Biochemist: How does a binder grip a site where acidic side chains, which favor water, lie among hydrophobic ones? That is the problem on this nickel-binding protein from Paraburkholderia, possibly a single domain of it.

The target: MSYVVVERSFPTPQSDADLSVVEDRLAACSDLHGIVWKRSVVSIDRMHMICEYEAPDAETVRKVQREGSSVFDHIWSGDVIES

The starting nanobody: EVQLVESGGGVVQPGGSLRLSCAASGSRVEYNTMAWYRQAPGKQRELVALIKSDGSIESADSVKGRFTISRVNAKDTVYLQMNSLRPEDTALYYCYMERERMFGDDEYWGQGTLVTVSS

The two are predicted to dock like this:
């Protein structure tokens, strides 16, 4: 399992309802591929977002995001450093 | 679509044992909180045992030392081993999955499997 980051930009501010629709579109495929949502950070203007997942690898996350027609800028693997 | 299917219920004498199984499809047991709940006639549904994604386990005091929750991730199956069964354990036993989401959690329930403990 890897820790995978998805960076997103939106052309308009996203409400919680807008983000929930995105999550719903990804749910079935994410569940089947072992992609587990961990944390998200959305910018104050709600136009930029970081989503963090545990997943087999970044490529699996990329495929699921494309299949769900999700908006993303970059997807990469990393290690978590916490306070 | 997440589905949970329980099996293994039946009639057993006091002091006996049963093993319940819950097969999950549409999601993975490894990455979610899995639990067993039970509901006796005329009572509210109550937690029996749970296993979190990190493998940590919690059980109701009434079943500690007698019931053991476990999972086999490769089979997406959760088990409840019930030993030293008592008449008060008679209930409909439900499999439960909780998936953490950005905005609230998703909850899924099985149909239940009946356990009857009587002489």
């Amino acid at each position: 399992m890897s820790y995978v980051v998805v960076e997103r930009s939106f052309p308009t501010p996203q409400s919680d309802a807008d983000l929930s629709v995105v999550e719903d579109r990804l749910a079935a495929c994410s569940d089947l591929h072992g992609i587990v949502w961990k944390r998200s950070v959305v910018s104050i203007d709600r136009m930029h977002m970081i989503c963090e997942y545990e997943a087999p690898d970044a490529e699996t996350v990329r495929k699921v995001q494309r299949e769900g027609s999700s908006v993303f800028d970059h997807i990469w693997s990393g290690d978590v450093i916490e306070s | 679509e997440v589905q949970l299917v329980e099996s293994g219920g039946g009639v057993v004498q006091p002091g006996g044992s049963l093993r319940l199984s819950c097969a999950a499809s549409g999601s993975r047991v490894e990455y979610n909180t899995m639990a067993w709940y039970r509901q006796a006639p005329g009572k509210q549904r109550e937690l029996v045992a749970l296993i979190k994604s990190d493998g940590s386990i919690e059980s109701a005091d009434s079943v500690k030392g007698r019931f053991t929750i476990s999972r086999v991730n490769a089979k997406d199956t959760v088990y409840l081993q019930m030993n030293s069964l008592r008449p008060e354990d008679t209930a409909l036993y439900y499999c439960y999955m909780e998936r953490e989401r950005m905005f609230g959690d998703d909850e899924y329930w099985g149909q239940g499997t009946l356990v009857t403990v009587s002489s």

Structural biologist: Every structure and effect here comes from computational prediction, not measurement. Numbering runs sequentially along each chain, without an antibody scheme.

Biochemist: The first variant has S to T at position 27 in CDR1, with R to K at 101 and F to L at 103 in CDR3. These touch the target's D31, its E23 and D24, and its D16, L19 and S20, respectively. What is expected?

Structural biologist: Binding is predicted to improve, so this becomes the incumbent, our best so far. T27 hydrogen-bonds to target D31, as does binder N32. K101 keeps the salt bridge to target D24 but loses that to E23, which now bonds to the binder's L103 backbone. The added hydrogen bonds may help, but no substitution earns individual credit.

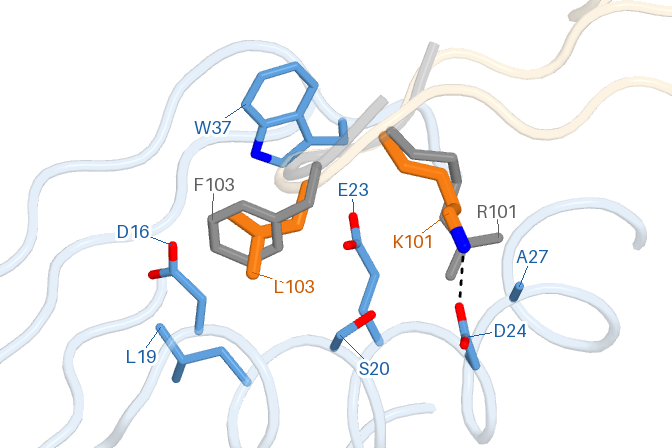
F to L at 103 and R to K at 101 near target L19, E23 and D24, with old side chains gray, new ones orange and target residues blue. Dashes in these pictures mark polar contacts in a single prediction; the description keeps to bonds found in a majority of the models.

Biochemist: Take T to A at 27, M to Y at 102 and L to V at 103. M102 lies against the target's E23, W37, S40 and M49. Is this variant predicted to bind less well than the incumbent?

Structural biologist: Yes, it is predicted to bind far less well, with no reliable pose. Alanine cannot hydrogen-bond through its side chain and tyrosine is bulky, but the cause is unresolved.

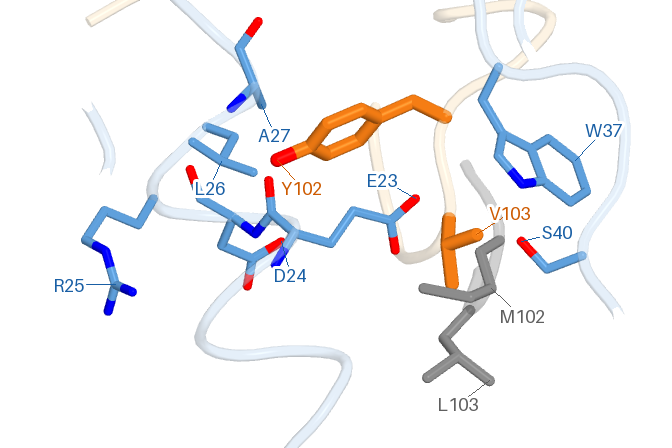
M to Y at 102 and L to V at 103, overlaid on the earlier pose near target E23 and W37.

Biochemist: Next come R to H at 99, K to P at 101 and L to E at 103. R99 touches target A27 and salt-bridges D31. What happens?

Structural biologist: Predicted binding falls sharply, and placement is uncertain. Trading positive charges for a negative one plausibly suits this acidic helix poorly.

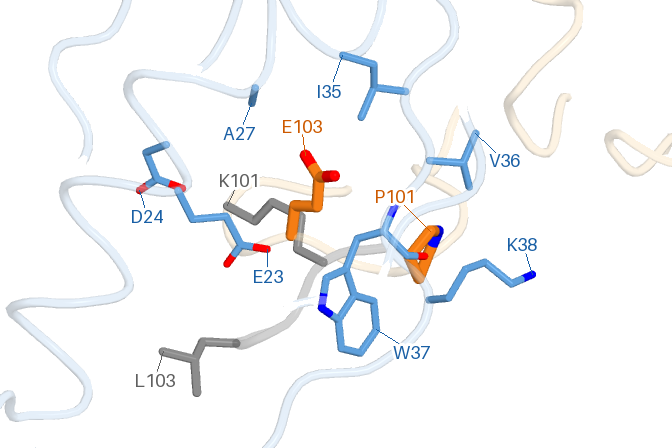
L to E at 103 and K to P at 101, overlaid on the earlier pose near target E23 and D24.

Biochemist: How does K to G at 101 alone, removing target D24's partner, affect the bound state?

Structural biologist: It is destabilised in the model. Glycine only grazes target E23 and W37. Binder E100 settles against W37, but L103 loses its backbone bond. The missing salt bridge and a looser loop could both contribute.

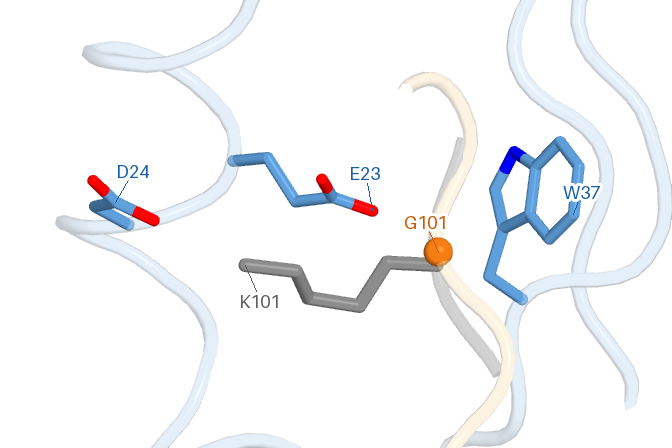
K to G at 101, with target E23, D24 and W37.

Biochemist: With L to P at 103, replacing the contact with target D16, L19 and S20, is predicted binding tighter or looser?

Structural biologist: Much looser, by prediction, without a trustworthy pose. Proline has no backbone NH to offer target E23, and its ring may distort the loop.

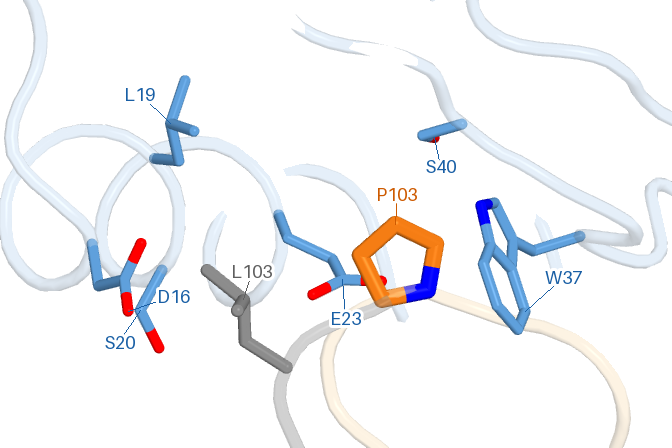
L to P at 103, overlaid on the earlier pose near target L19 and E23.

Biochemist: Suppose T to S at 27, M to L at 102 and L to F at 103, spanning the contacts from target D31 to W37 and L19?

Structural biologist: Binding is expected to weaken greatly, and no arrangement is convincing. S27 and F103 both work in the starting model, so suspicion falls on L102.

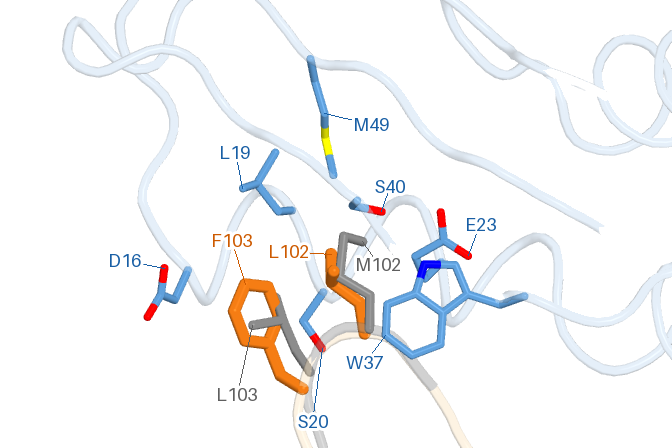
M to L at 102 and L to F at 103, with target L19, W37 and M49.

Biochemist: What is expected from T to R at 27, Y to L at 31 and M to F at 102? Binder Y31 rests on target G34 and V36.

Structural biologist: Severe impairment is predicted. With both loops altered and no dependable pose, the contacts cannot say why.

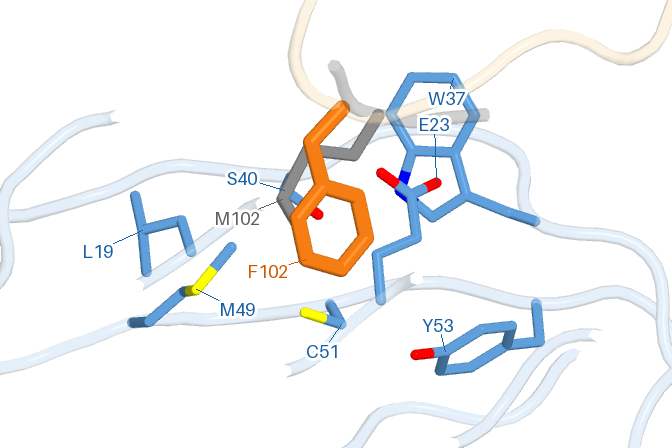
M to F at 102, with target E23, W37 and M49.

Biochemist: Consider G to D at 26, R to L at 99 and E to D at 100. G26 brushes target D31 and L32, while E100 skims W37. Would you expect binding to weaken?

Structural biologist: Yes, it is expected to be much weaker, and the docking is unreliable. Adding an acid near target D31 while removing its salt-bridge partner may create repulsion.

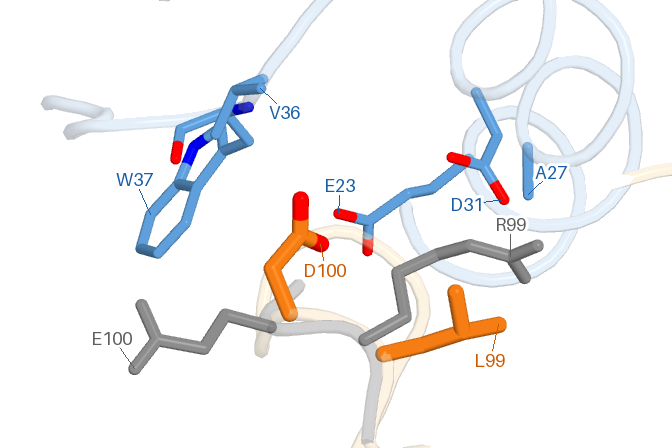
R to L at 99 and E to D at 100, overlaid on the earlier pose near target D31 and W37.

Biochemist: Now T to D at 27, R to S at 28 and M to H at 102. R28 leans on target L32. What happens?

Structural biologist: Computed binding drops steeply, leaving no credible pose. Binder D27 could repel target D31, and histidine may be too polar beside W37.

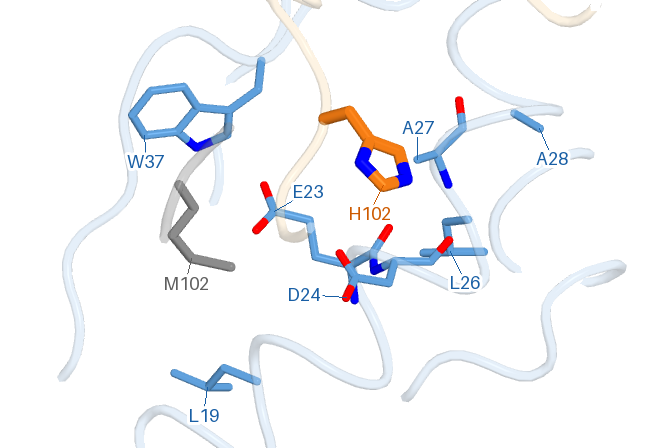
M to H at 102, overlaid on the earlier pose near target E23 and W37.

Biochemist: What does M to I at 102 alone, against target W37 and M49, do to the bound state?

Structural biologist: It is predicted to be strongly destabilised, with no firm placement. Hydrophobicity is apparently insufficient. Methionine's flexible, unbranched chain may fit where branched or ring-shaped ones cannot.

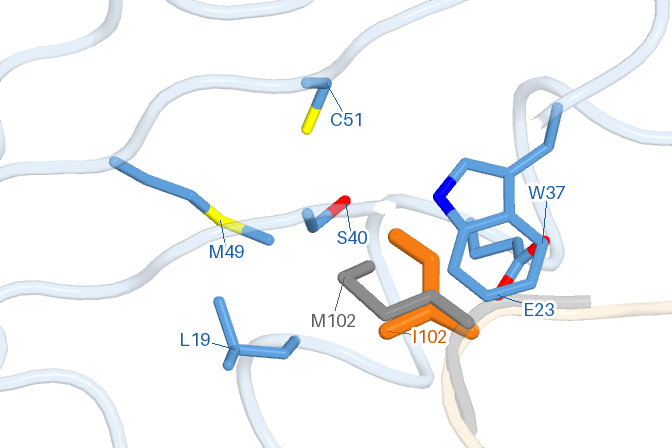
M to I at 102, with target W37, S40 and M49.

Biochemist: Take T to S at 27, K to R at 52 and K to R at 101. T27 and K101 engage target D31 and D24, while K52 in CDR2 has no steady contact. Is the prediction tighter or looser?

Structural biologist: Looser, in the model. S27 keeps the hydrogen bond, R52 stays uninvolved, and R101 bridges both target E23 and D24. Yet binder N32 and L103 lose their hydrogen bonds, which may outweigh the extra bridge.

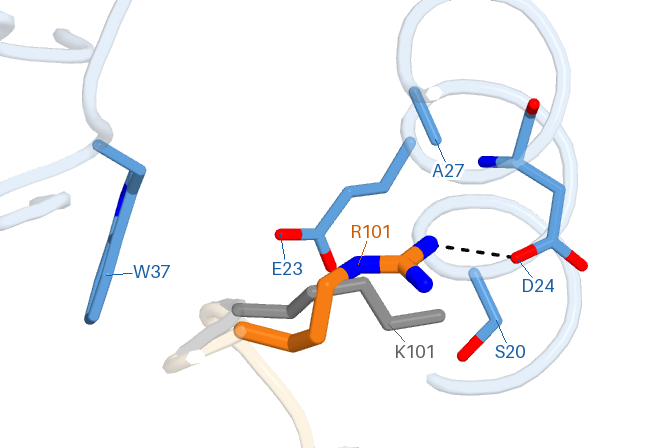
K to R at 101, with target E23 and D24.

Biochemist: Suppose N to R at 32, M to L at 102 and L to E at 103, whose present residues hydrogen-bond to target D31 or E23?

Structural biologist: Modelled binding is far weaker, and the pose is doubtful. Losing methionine and placing glutamate among target acids are both plausible causes.

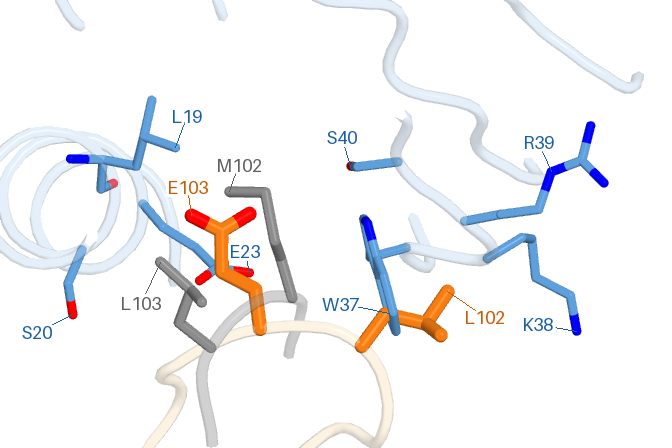
M to L at 102 and L to E at 103, overlaid on the earlier pose near target E23 and W37.

Biochemist: What is the outlook for Y to M at 31, R to W at 99 and L to I at 103, currently against target V36, D31 and L19, respectively?

Structural biologist: Binding is expected to be heavily impaired, with no secure pose. Tryptophan cannot replace R99's salt bridge, though the other substitutions may contribute.

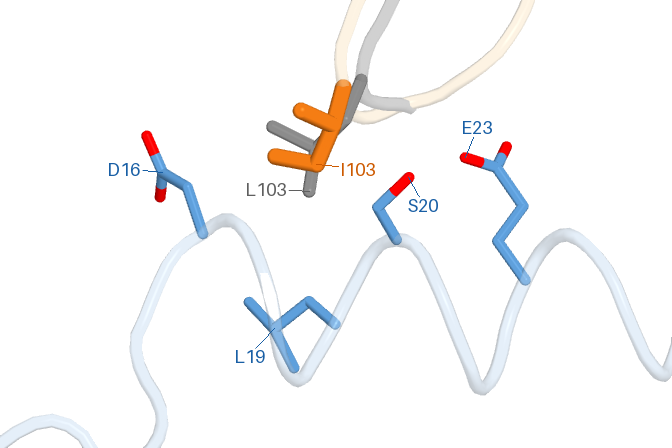
L to I at 103, with target D16, L19, S20 and E23.

Biochemist: Is Y to N at 31, replacing the ring on target G34 and V36, expected to weaken binding?

Structural biologist: No, much better binding is predicted, making this the incumbent. N31 still touches target V36 and hydrogen-bonds to the D31 backbone, while binder R28 gains a backbone bond to D31. The small amide seemingly lets CDR1 settle against the helix end.

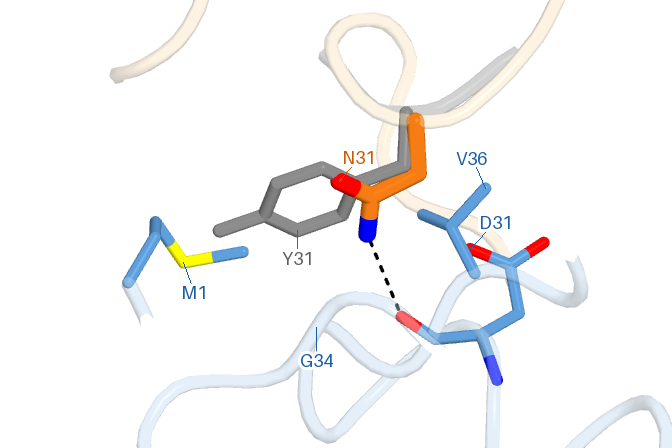
Y to N at 31, with target D31, G34 and V36.

Biochemist: Next are K to H at 101, M to F at 102 and L to Y at 103, all touching target E23. What happens?

Structural biologist: Predicted binding decreases greatly, with no clear pose. These rings may crowd the site, and mostly neutral histidine would pair poorly with target D24.

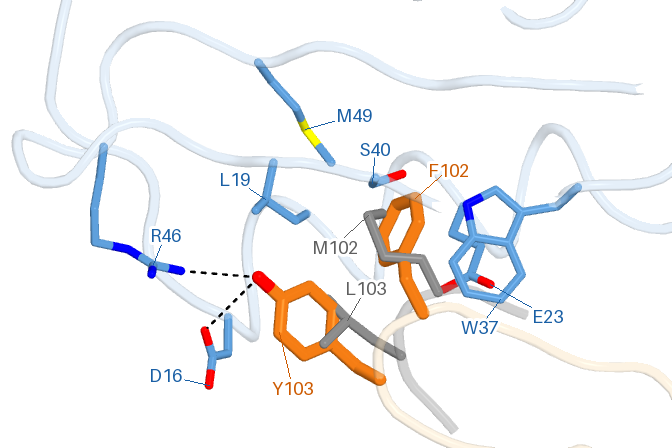
M to F at 102 and L to Y at 103, with target L19, E23 and W37.

Biochemist: How do R to Q at 28, I to T at 57 and E to R at 98 affect the bound state? Only R28 has steady contacts, with target D31 and L32.

Structural biologist: It is stabilised in the model, giving a new incumbent. Q28 keeps those contacts and hydrogen-bonds to the target's L32 backbone, and binder N31 adds a bond to D31. T57 and R98 make no lasting contact, but R98's charge might help at a distance, so credit stays undivided.

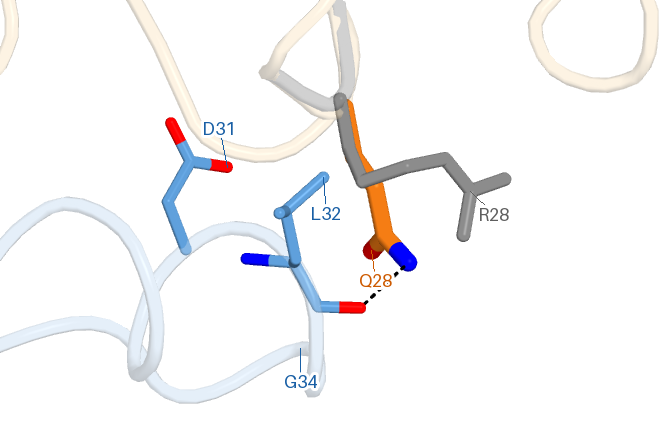
R to Q at 28, with target D31, L32 and G34.

Biochemist: With T to L at 27, M to F at 102 and L to S at 103, now at target D31, W37 and L19, is computed binding tighter or looser?

Structural biologist: Far looser is predicted, without a believable pose. T27's hydroxyl, methionine's flexibility and leucine's packing all go, and any could matter.

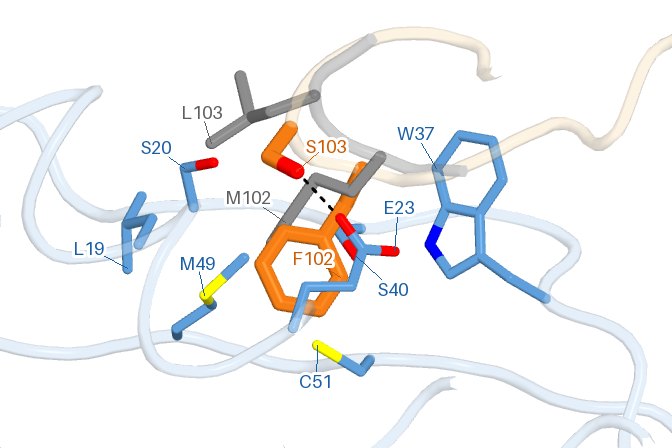
M to F at 102 and L to S at 103, with target L19, W37 and M49.

Biochemist: Suppose R to A at 99 alone, where arginine meets target A27 and D31?

Structural biologist: Binding is predicted to weaken greatly. A99 makes no steady contact, the pose shifts, and binder L103 loses its bond to target E23. Arginine appears to anchor the loop.

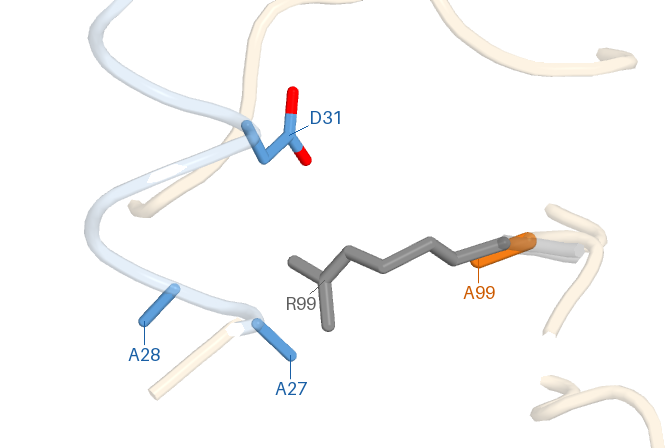
R to A at 99, with target A27, A28 and D31.

Biochemist: Which design is best overall?

Structural biologist: The incumbent carrying T27, Q28, N31, T57, R98, K101 and L103. Its interface is confidently modelled, and its predicted binding far exceeds the start's.

Its sequence: EVQLVESGGGVVQPGGSLRLSCAASGTQVENNTMAWYRQAPGKQRELVALIKSDGSTESADSVKGRFTISRVNAKDTVYLQMNSLRPEDTALYYCYMRREKMLGDDEYWGQGTLVTVSS

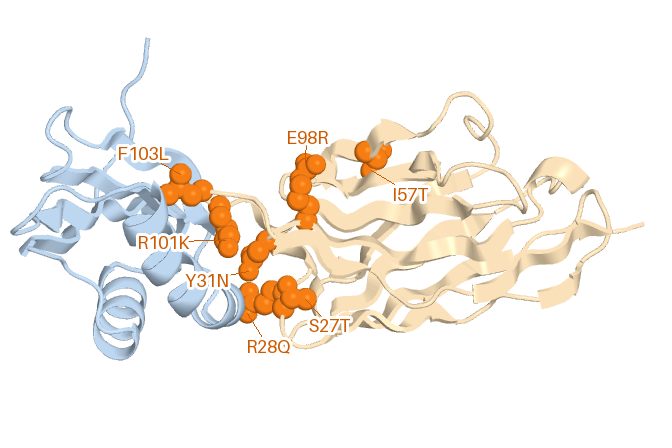
The final complex, target pale blue and binder pale orange, with side chains differing from the start as orange spheres.

Biochemist: What does this target want from a binder?

Structural biologist: The predictions favor neutral hydrogen-bonding residues at binder positions 27, 28, 31 and 32 around target D31, especially asparagine at 31. They favor positive charge at 99 and 101, facing target D31 and D24, methionine at 102 against W37 and M49, and leucine at 103 beside L19, with the backbones of both free to bond to E23.

They disfavor stripping either basic side chain, isoleucine at 102 and proline at 103. Other replacements for M102, and added acids facing the target's own, also fare badly, though only in combinations. Binder D106 remains near target D24, a possible repulsion that no variant tests.